How does an antibody hold a surface where greasy side chains lie among charged ones? On the toxin HicA from Actinomycetota, the site presents isoleucine, leucine and methionine on strands, with lysines, glutamates and loops nearby. A binder must cover nonpolar atoms while paying for the water it strips from polar ones.

The target sequence is: MTKQKAIIKALRKAAKARNMPFEQAPRKGGNHDIWLLDGKMIVIPRHKEIPELTTASIYKQAAEKLGKDWWK

The starting antibody Fv is: VH: QVQLQESGPGLVKPSETLSLTCAVSGYSITSGDMLGWIRQPPGKGLEWIGSIIVDAPTNYNPSLKSRVTISVDTSKNQFSLKLSSVTAADTAVYYCAGSEFGSTSYLNWGQGTLVTVSS VL: QSVLTQPPSVSAAPGQKVTISCSGSSSYMVNRLVSWYQQLPGTAPKRLIYDNNKRSSGIPDRFSGSKSGTSATLGITGLQTGDEADYYCGTANRNLVFVFGGGTKLEIK

Predicted structure:
């Protein structure tokens, strides 16, 4: 299990290092939050704790912008 | 070979609710997919109505927001549009459309269905 | 009036090239991804370009896209009579509110 806050922090740090905007779309209904990484949607479950397979999937969503294996 | 197909009544009376369904084939609707509705009045440009991101927020054109509901039924692999309190100004070709994961644009389009609002 | 501004029409001869512009406010253009759509007469729109400059699968490389500041451009080279269509740009703001440009009619003369 990985905290949602830790996933967001990793994405924010990696985006900042690459001079890319990382912004949250406004929160509304649903079970997922939407973040925009240089305009690309990154979909993150609205839970405090995220399963490891889902965490890996989120990081792979970002790989087009942040590079292959950027979280390793 | 993703295919989207609109269905619903082609004629709706003023003040009633326009209701359309989009059937999706060639892939299964899953969390994070963006699915939208776009309309085009005869001889006019494209107007975005709204989109649903599966298991995430639904977003609507601010000018239509009070009258629009978009929903998804993953068990039927379908999504739908309801537009309430219609007038003649709502006469248009209605398109359903979908995106590949993570995109904010519309890759797959239905063929469109004309809905006429008339007494 | 559309939030994204496009010229109402452009024209060119077969074999030539044309550009179609799309401009809007910072909220719809800066840090946003522009897409381009072709609508042939009597048909549904077809996405040509996404993410500012990426071609959709099956789109020939004579179609290109670019974006700078608050303006985006669709380029079409080697014009063919079959390119006669309406062309729309589109983008979403931070709130994921999507807008299309007003559309540009391309005439091949």

The structures and outcomes here come from computation and remain untested predictions. H: and L: mark the antibody's heavy and light chains, each numbered sequentially, and residues without a prefix belong to the target. Each mutant is compared with the parent sequence, the best design up to that point.

## A methyl group in CDR-H3

What does H:G102A do? The modelled interaction is essentially unchanged, so the parent sequence stays. Glycine makes a backbone hydrogen bond with M41, whereas alanine rests against that residue without the bond. H:M34 loses touch with M41, but L:N31 gains a backbone hydrogen bond with G39 and L:L33 reaches K40. These gains and losses seem to cancel.

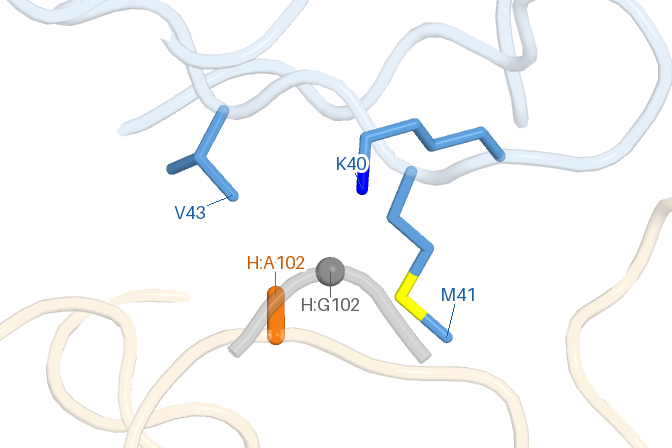
H:G102A is shown with K40, M41 and V43, with the old side chain gray, the new one orange and target residues blue. Throughout, dashed lines are the polar contacts of just the one model drawn; the description keeps to bonds found in a majority of the models.

## CDR-H2 and CDR-L3 together

How does H:A56S/L:N95L/L:L96V fare? The modelled interaction gets weaker, and the mutant is dropped. H:S56 trades alanine's contact with I34 for a hydrogen bond to H32, and L:L95 meets P26 as asparagine did. Leucine at L:96 spans A25, I34, L36 and M41, but the shorter valine only grazes I34 and M41.

H:D55 also loses its backbone bond with H32, and L:R94 its salt bridge with E23. New contacts from H:P57 to G29 and H:N59 to K28 apparently cannot compensate, though no single substitution can be blamed.

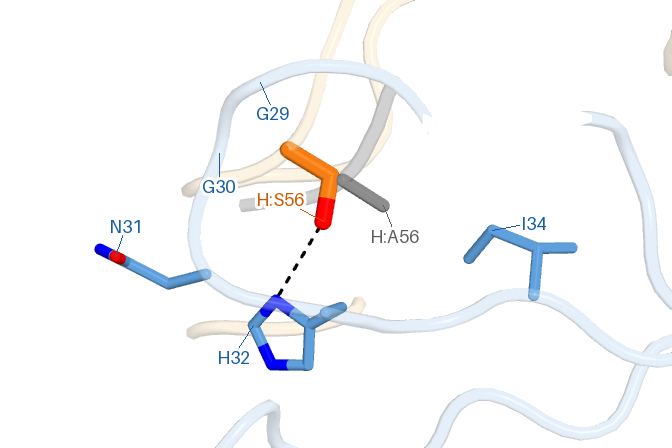
H:A56S is shown with G29, G30, N31, H32 and I34.

## An acid and a valine

What follows from H:G102D/L:N31V? The pair is computed to be strongly unfavorable and is discarded. H:D102 forms a salt bridge with K40 in place of glycine's backbone bond with M41, while valine in CDR-L1 keeps the contact with P21. Both H:M34 and H:T104 come away from M41. Alanine tolerated losing the backbone bond, so the trouble may be a carboxylate beside a nonpolar patch, although the valine could contribute.

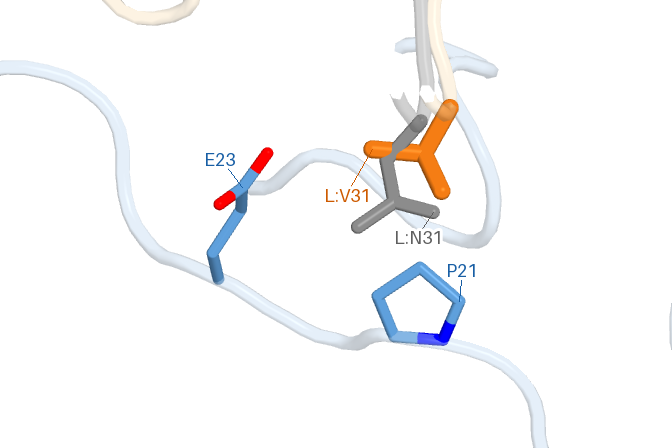
L:N31V is shown with P21 and E23.

## Tyrosine, histidine and glutamine

Where does H:G102Y/L:L33H/L:R94Q lead? The modelled interaction gets much weaker, and the parent sequence stands. The mutant cannot be placed reliably on the target, so its contacts offer no explanation. In the parent, H:G102 bonds to the M41 backbone, L:L33 lies against G39, and L:R94 pairs with E23 and hydrogen-bonds to the Q24 backbone. Crowding by tyrosine and loss of the arginine's charge are both plausible costs.

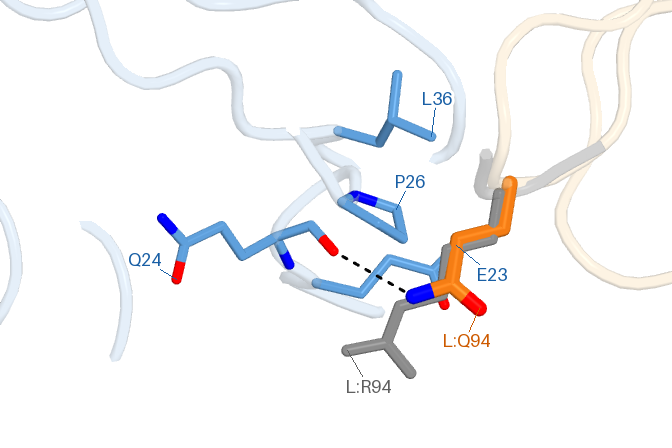
L:R94Q is shown with E23, Q24, P26 and L36.

## An isomer in CDR-L3

Does L:L96I matter? It is computed to be about neutral and is not kept. Isoleucine branches nearer the backbone and retains only L36 from leucine's partners A25, I34, L36 and M41. The contacts do not explain why this costs so little, but they caution against blaming the earlier valine on lost contacts alone.

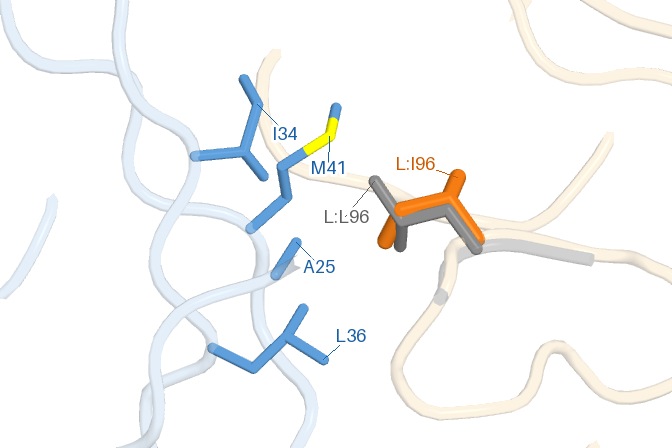
L:L96I is shown with A25, I34, L36 and M41.

## Two polar side chains replaced

What comes of H:N59F/H:T104V? The modelled interaction gets stronger, and this mutant becomes the parent sequence. Asparagine in CDR-H2 only brushes K28, whereas phenylalanine lies against P26 and I34. In CDR-H3, valine sits more loosely than threonine did on M41, just skimming it and G39.

H:P57 gains R27 and I34, and L:N31 bonds to the G39 backbone, while H:M34 loses M41 and H:F101 loses V43. The ring's cover of nonpolar surface is a likely source of the gain, but neither substitution is tested alone.

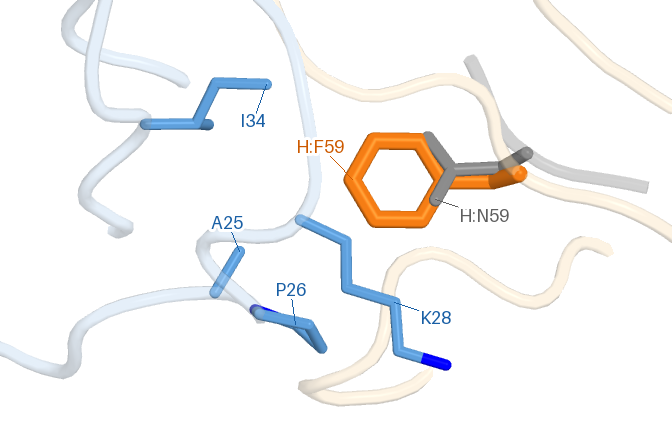
H:N59F is shown with A25, P26, K28 and I34.

## One carbon less in CDR-H2

What is the effect of H:I53V? It is computed to be favorable and is carried forward. Valine touches I34 and M41 just as isoleucine did, and H:P57 now reaches G29 too. The smaller side chain may let the loop settle more comfortably, though the contacts change too little to establish this.

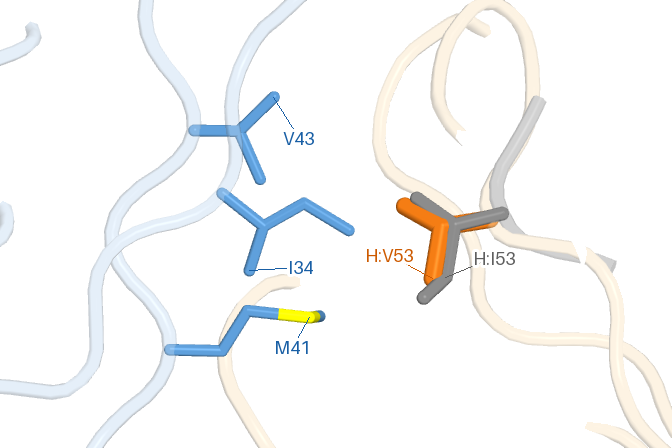
H:I53V is shown with I34, M41 and V43.

## Neighbors in CDR-L1

How does the interface respond to L:N31A/L:R32N? The modelled interaction becomes far weaker, so neither substitution stays. Alanine gives up asparagine's contact with P21 and backbone bond with G39. At L:32, the salt bridge with E23 gives way to glancing contacts with L36 and G39, and L:L33 also leaves K40. Although H:M34 and H:V104 gain M41, that seems a poor exchange for loosening this loop.

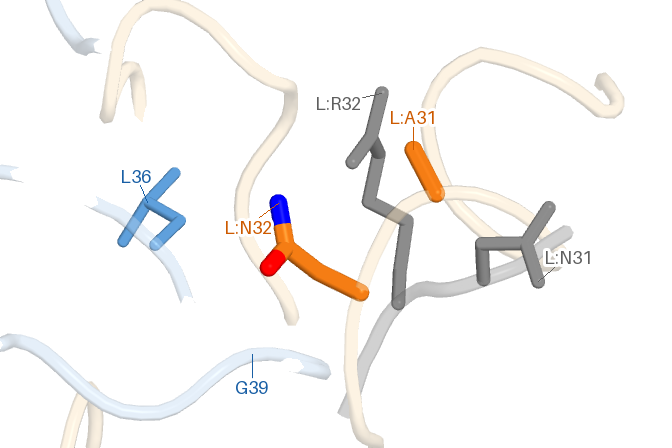
L:N31A/L:R32N is shown with L36 and G39, with the old binder laid onto the new pose.

## A hydroxyl in CDR-H3

What does H:F101Y change? The modelled interaction holds about level, and the parent sequence is retained. Both rings lie against V43 and Q61, and tyrosine adds hydrogen bonds to Q61 and the V43 backbone. Such bonds replace ones made with water, which may explain the lack of net benefit.

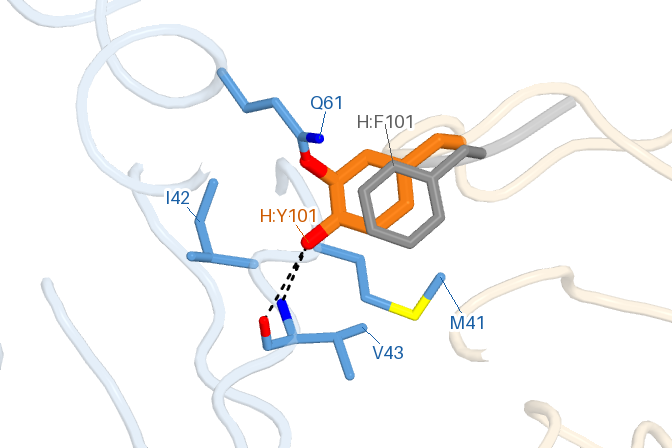
H:F101Y is shown with M41, I42, V43 and Q61.

## Substitutions in three loops

How does H:P57I/L:N31V/L:N95G compare? The combination is computed to be unfavorable and is set aside. Proline in CDR-H2 touches R27, K28, G29 and I34, but isoleucine keeps only K28 and I34. L:V31 retains P21 without the G39 backbone bond, and L:G95 has little of asparagine's contact with P26.

H:V53 also leaves I34, and H:D55 loses its backbone bonds with the target's N31 and H32. This suggests a displaced CDR-H2, without showing which substitution is responsible.

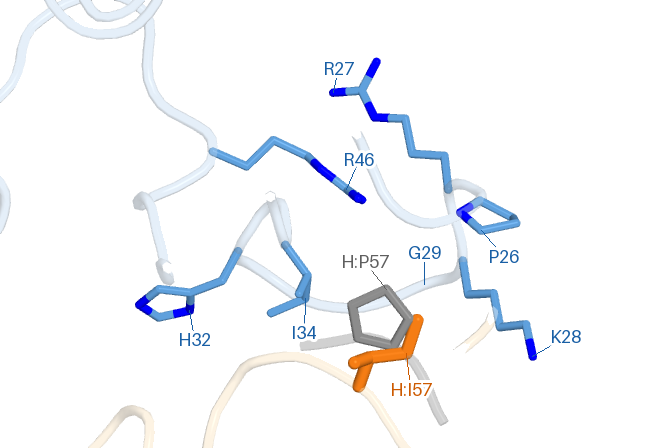
H:P57I is shown with P26, R27, K28, G29, H32, I34 and R46.

## Arginine in CDR-H2

What happens with H:F59R? The modelled interaction weakens sharply, and phenylalanine stays. The ring's contacts with P26 and I34 become faint brushes with A25, P26, K28 and I34. H:A56 loses H32, and H:P57 loses R27 and I34. Arginine probably covers this nonpolar surface poorly while bringing positive charge near K28. As a lone substitution, it shows that this position matters.

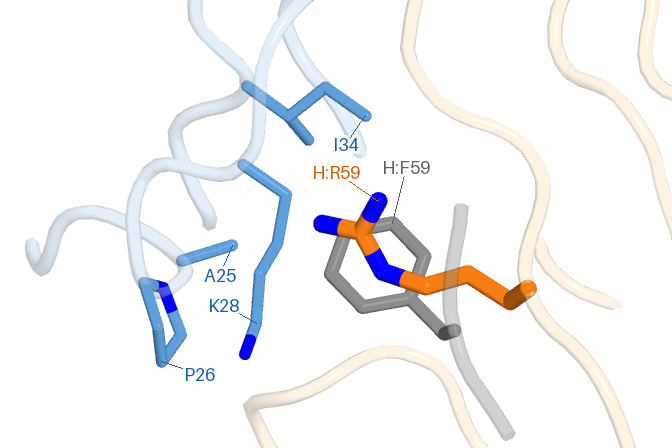
H:F59R is shown with A25, P26, K28 and I34.

## Leucine, glycine and tyrosine

What is the result of H:F59L/H:S103G/L:N31Y? It is computed to be unfavorable, leaving the parent sequence in place. Leucine loses phenylalanine's hold on P26 and I34 and finds no stable partner. H:G103 is as marginal to M41 as serine was, though H:V104 gains that contact. L:Y31 keeps P21 but lacks the G39 backbone bond. Nonpolar character alone may be insufficient at H:59, but the other substitutions cloud that inference.

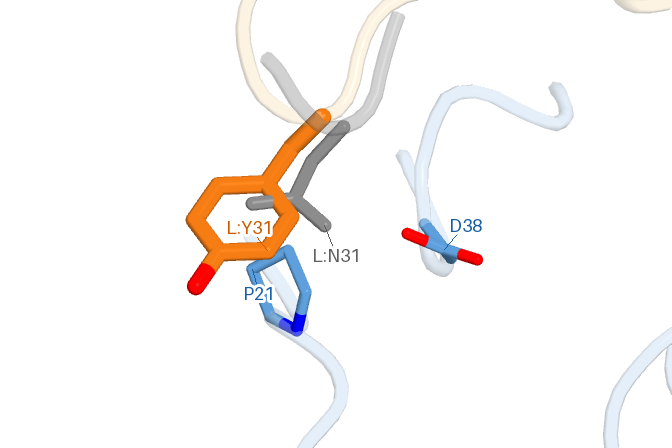
L:N31Y is shown with P21 and D38.

## An acid in CDR-L1

What does L:R32D bring? The modelled interaction gets much weaker, and the substitution is rejected. Arginine forms a salt bridge with E23, whereas aspartate makes no lasting contact, and L:L33 again loses K40. A short acid can neither match arginine's reach nor attract a glutamate. Together with the asparagine mutant, this points to a need for positive charge here.

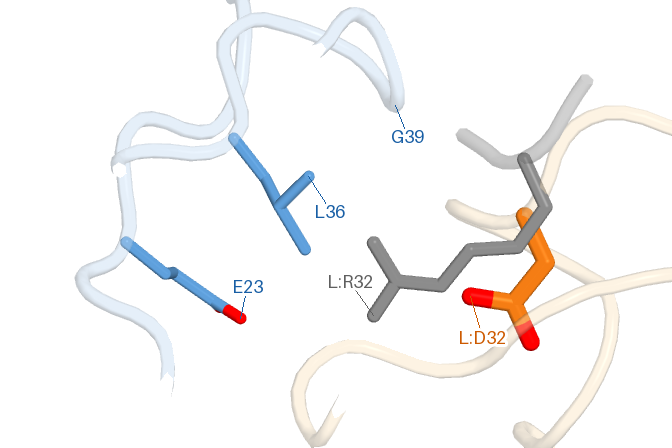
L:R32D is shown with E23, L36 and G39.

## Glycine, glutamine and aspartate

How does H:P57G/H:F101Q/L:N95D turn out? The set is computed to be favorable and gives the new parent sequence. Glycine surrenders proline's contacts with R27, G29 and I34 and only skims K28, which H:F59 now touches. H:Q101 keeps Q61 but not V43, and L:D95 meets P26 as asparagine did.

The contacts do not readily explain the gain. Glycine may relax CDR-H2, or aspartate may suit the basic loop beyond P26, but credit belongs to the set as a whole.

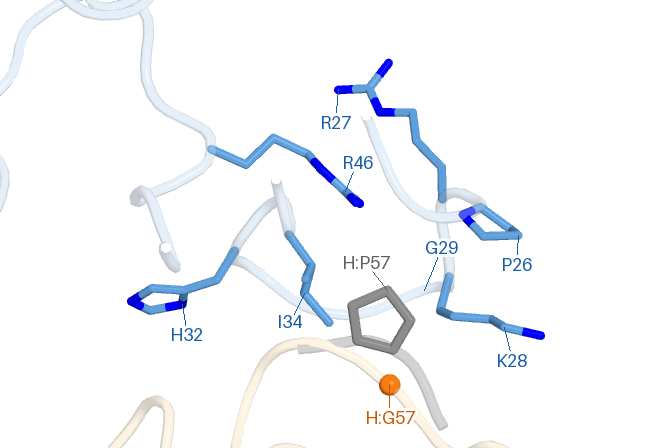
H:P57G is shown with P26, R27, K28, G29, H32, I34 and R46.

## CDR-H2 and CDR-L2 together

What does H:V53F/L:D51L do? The modelled interaction gets weaker, so the pair is not adopted. Phenylalanine touches I34 and M41, as valine does. Leucine removes a negative charge near E64 but sets a nonpolar group against that acid. L:N31 gains hydrogen bonds with D38 and G39, while H:Q101 loses Q61 and framework residue H:K65 approaches the like-charged K28. Crowding at H:53 would fit valine's advantage over isoleucine, though leucine may share the cost.

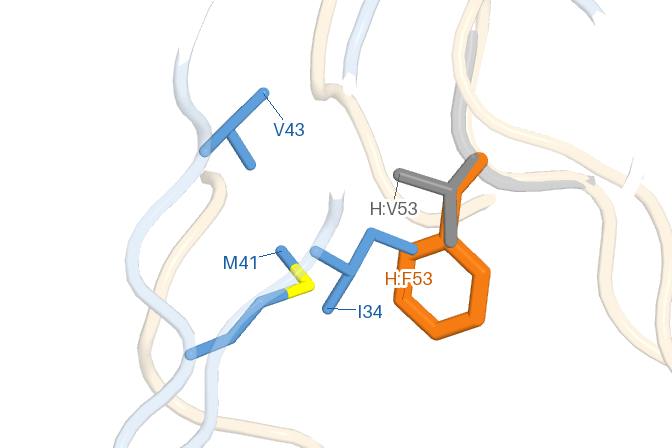
H:V53F is shown with I34, M41 and V43.

## The design and its target

The best design carries H:I53V/H:P57G/H:N59F/H:F101Q/H:T104V/L:N95D. Its modelled interaction is much stronger than at the start, and its interface is predicted with confidence.

Its sequence is: VH: QVQLQESGPGLVKPSETLSLTCAVSGYSITSGDMLGWIRQPPGKGLEWIGSIVVDAGTFYNPSLKSRVTISVDTSKNQFSLKLSSVTAADTAVYYCAGSEQGSVSYLNWGQGTLVTVSS VL: QSVLTQPPSVSAAPGQKVTISCSGSSSYMVNRLVSWYQQLPGTAPKRLIYDNNKRSSGIPDRFSGSKSGTSATLGITGLQTGDEADYYCGTANRDLVFVFGGGTKLEIK

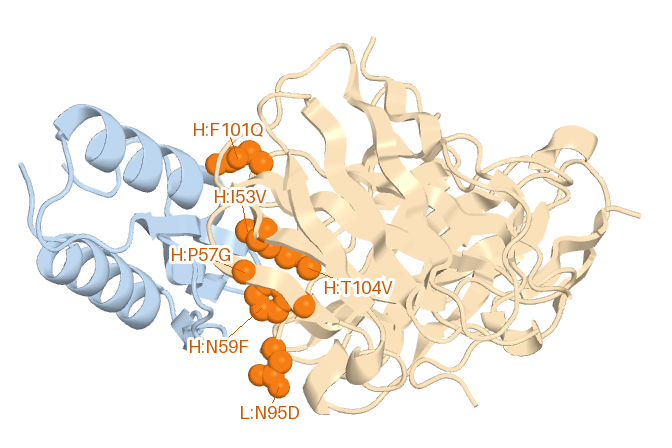
The whole final complex is shown with the target pale blue, the binder pale orange and side chains that differ from the start as orange spheres.

The predictions favor well-fitted nonpolar cover around I34 and M41: a small branched side chain at H:53, phenylalanine at H:59, and leucine or isoleucine at L:96. Glycine or alanine suits H:102, while H:101 accommodates a ring or, in combination, glutamine.

Around this center, they favor arginine at L:32 facing E23. The best design also keeps L:R94 beside E23, the L:K54 salt bridge with E64, and H:D55's backbone bonds with the target's N31 and H32, though these are not tested separately.

The clearest things to avoid are an acid at L:32 and arginine at H:59. Bulk at H:53, bulk or charge at H:102, and replacing L:N31 are suspect on evidence from combined substitutions. An added hydrogen bond or salt bridge does not by itself make the predicted interaction stronger.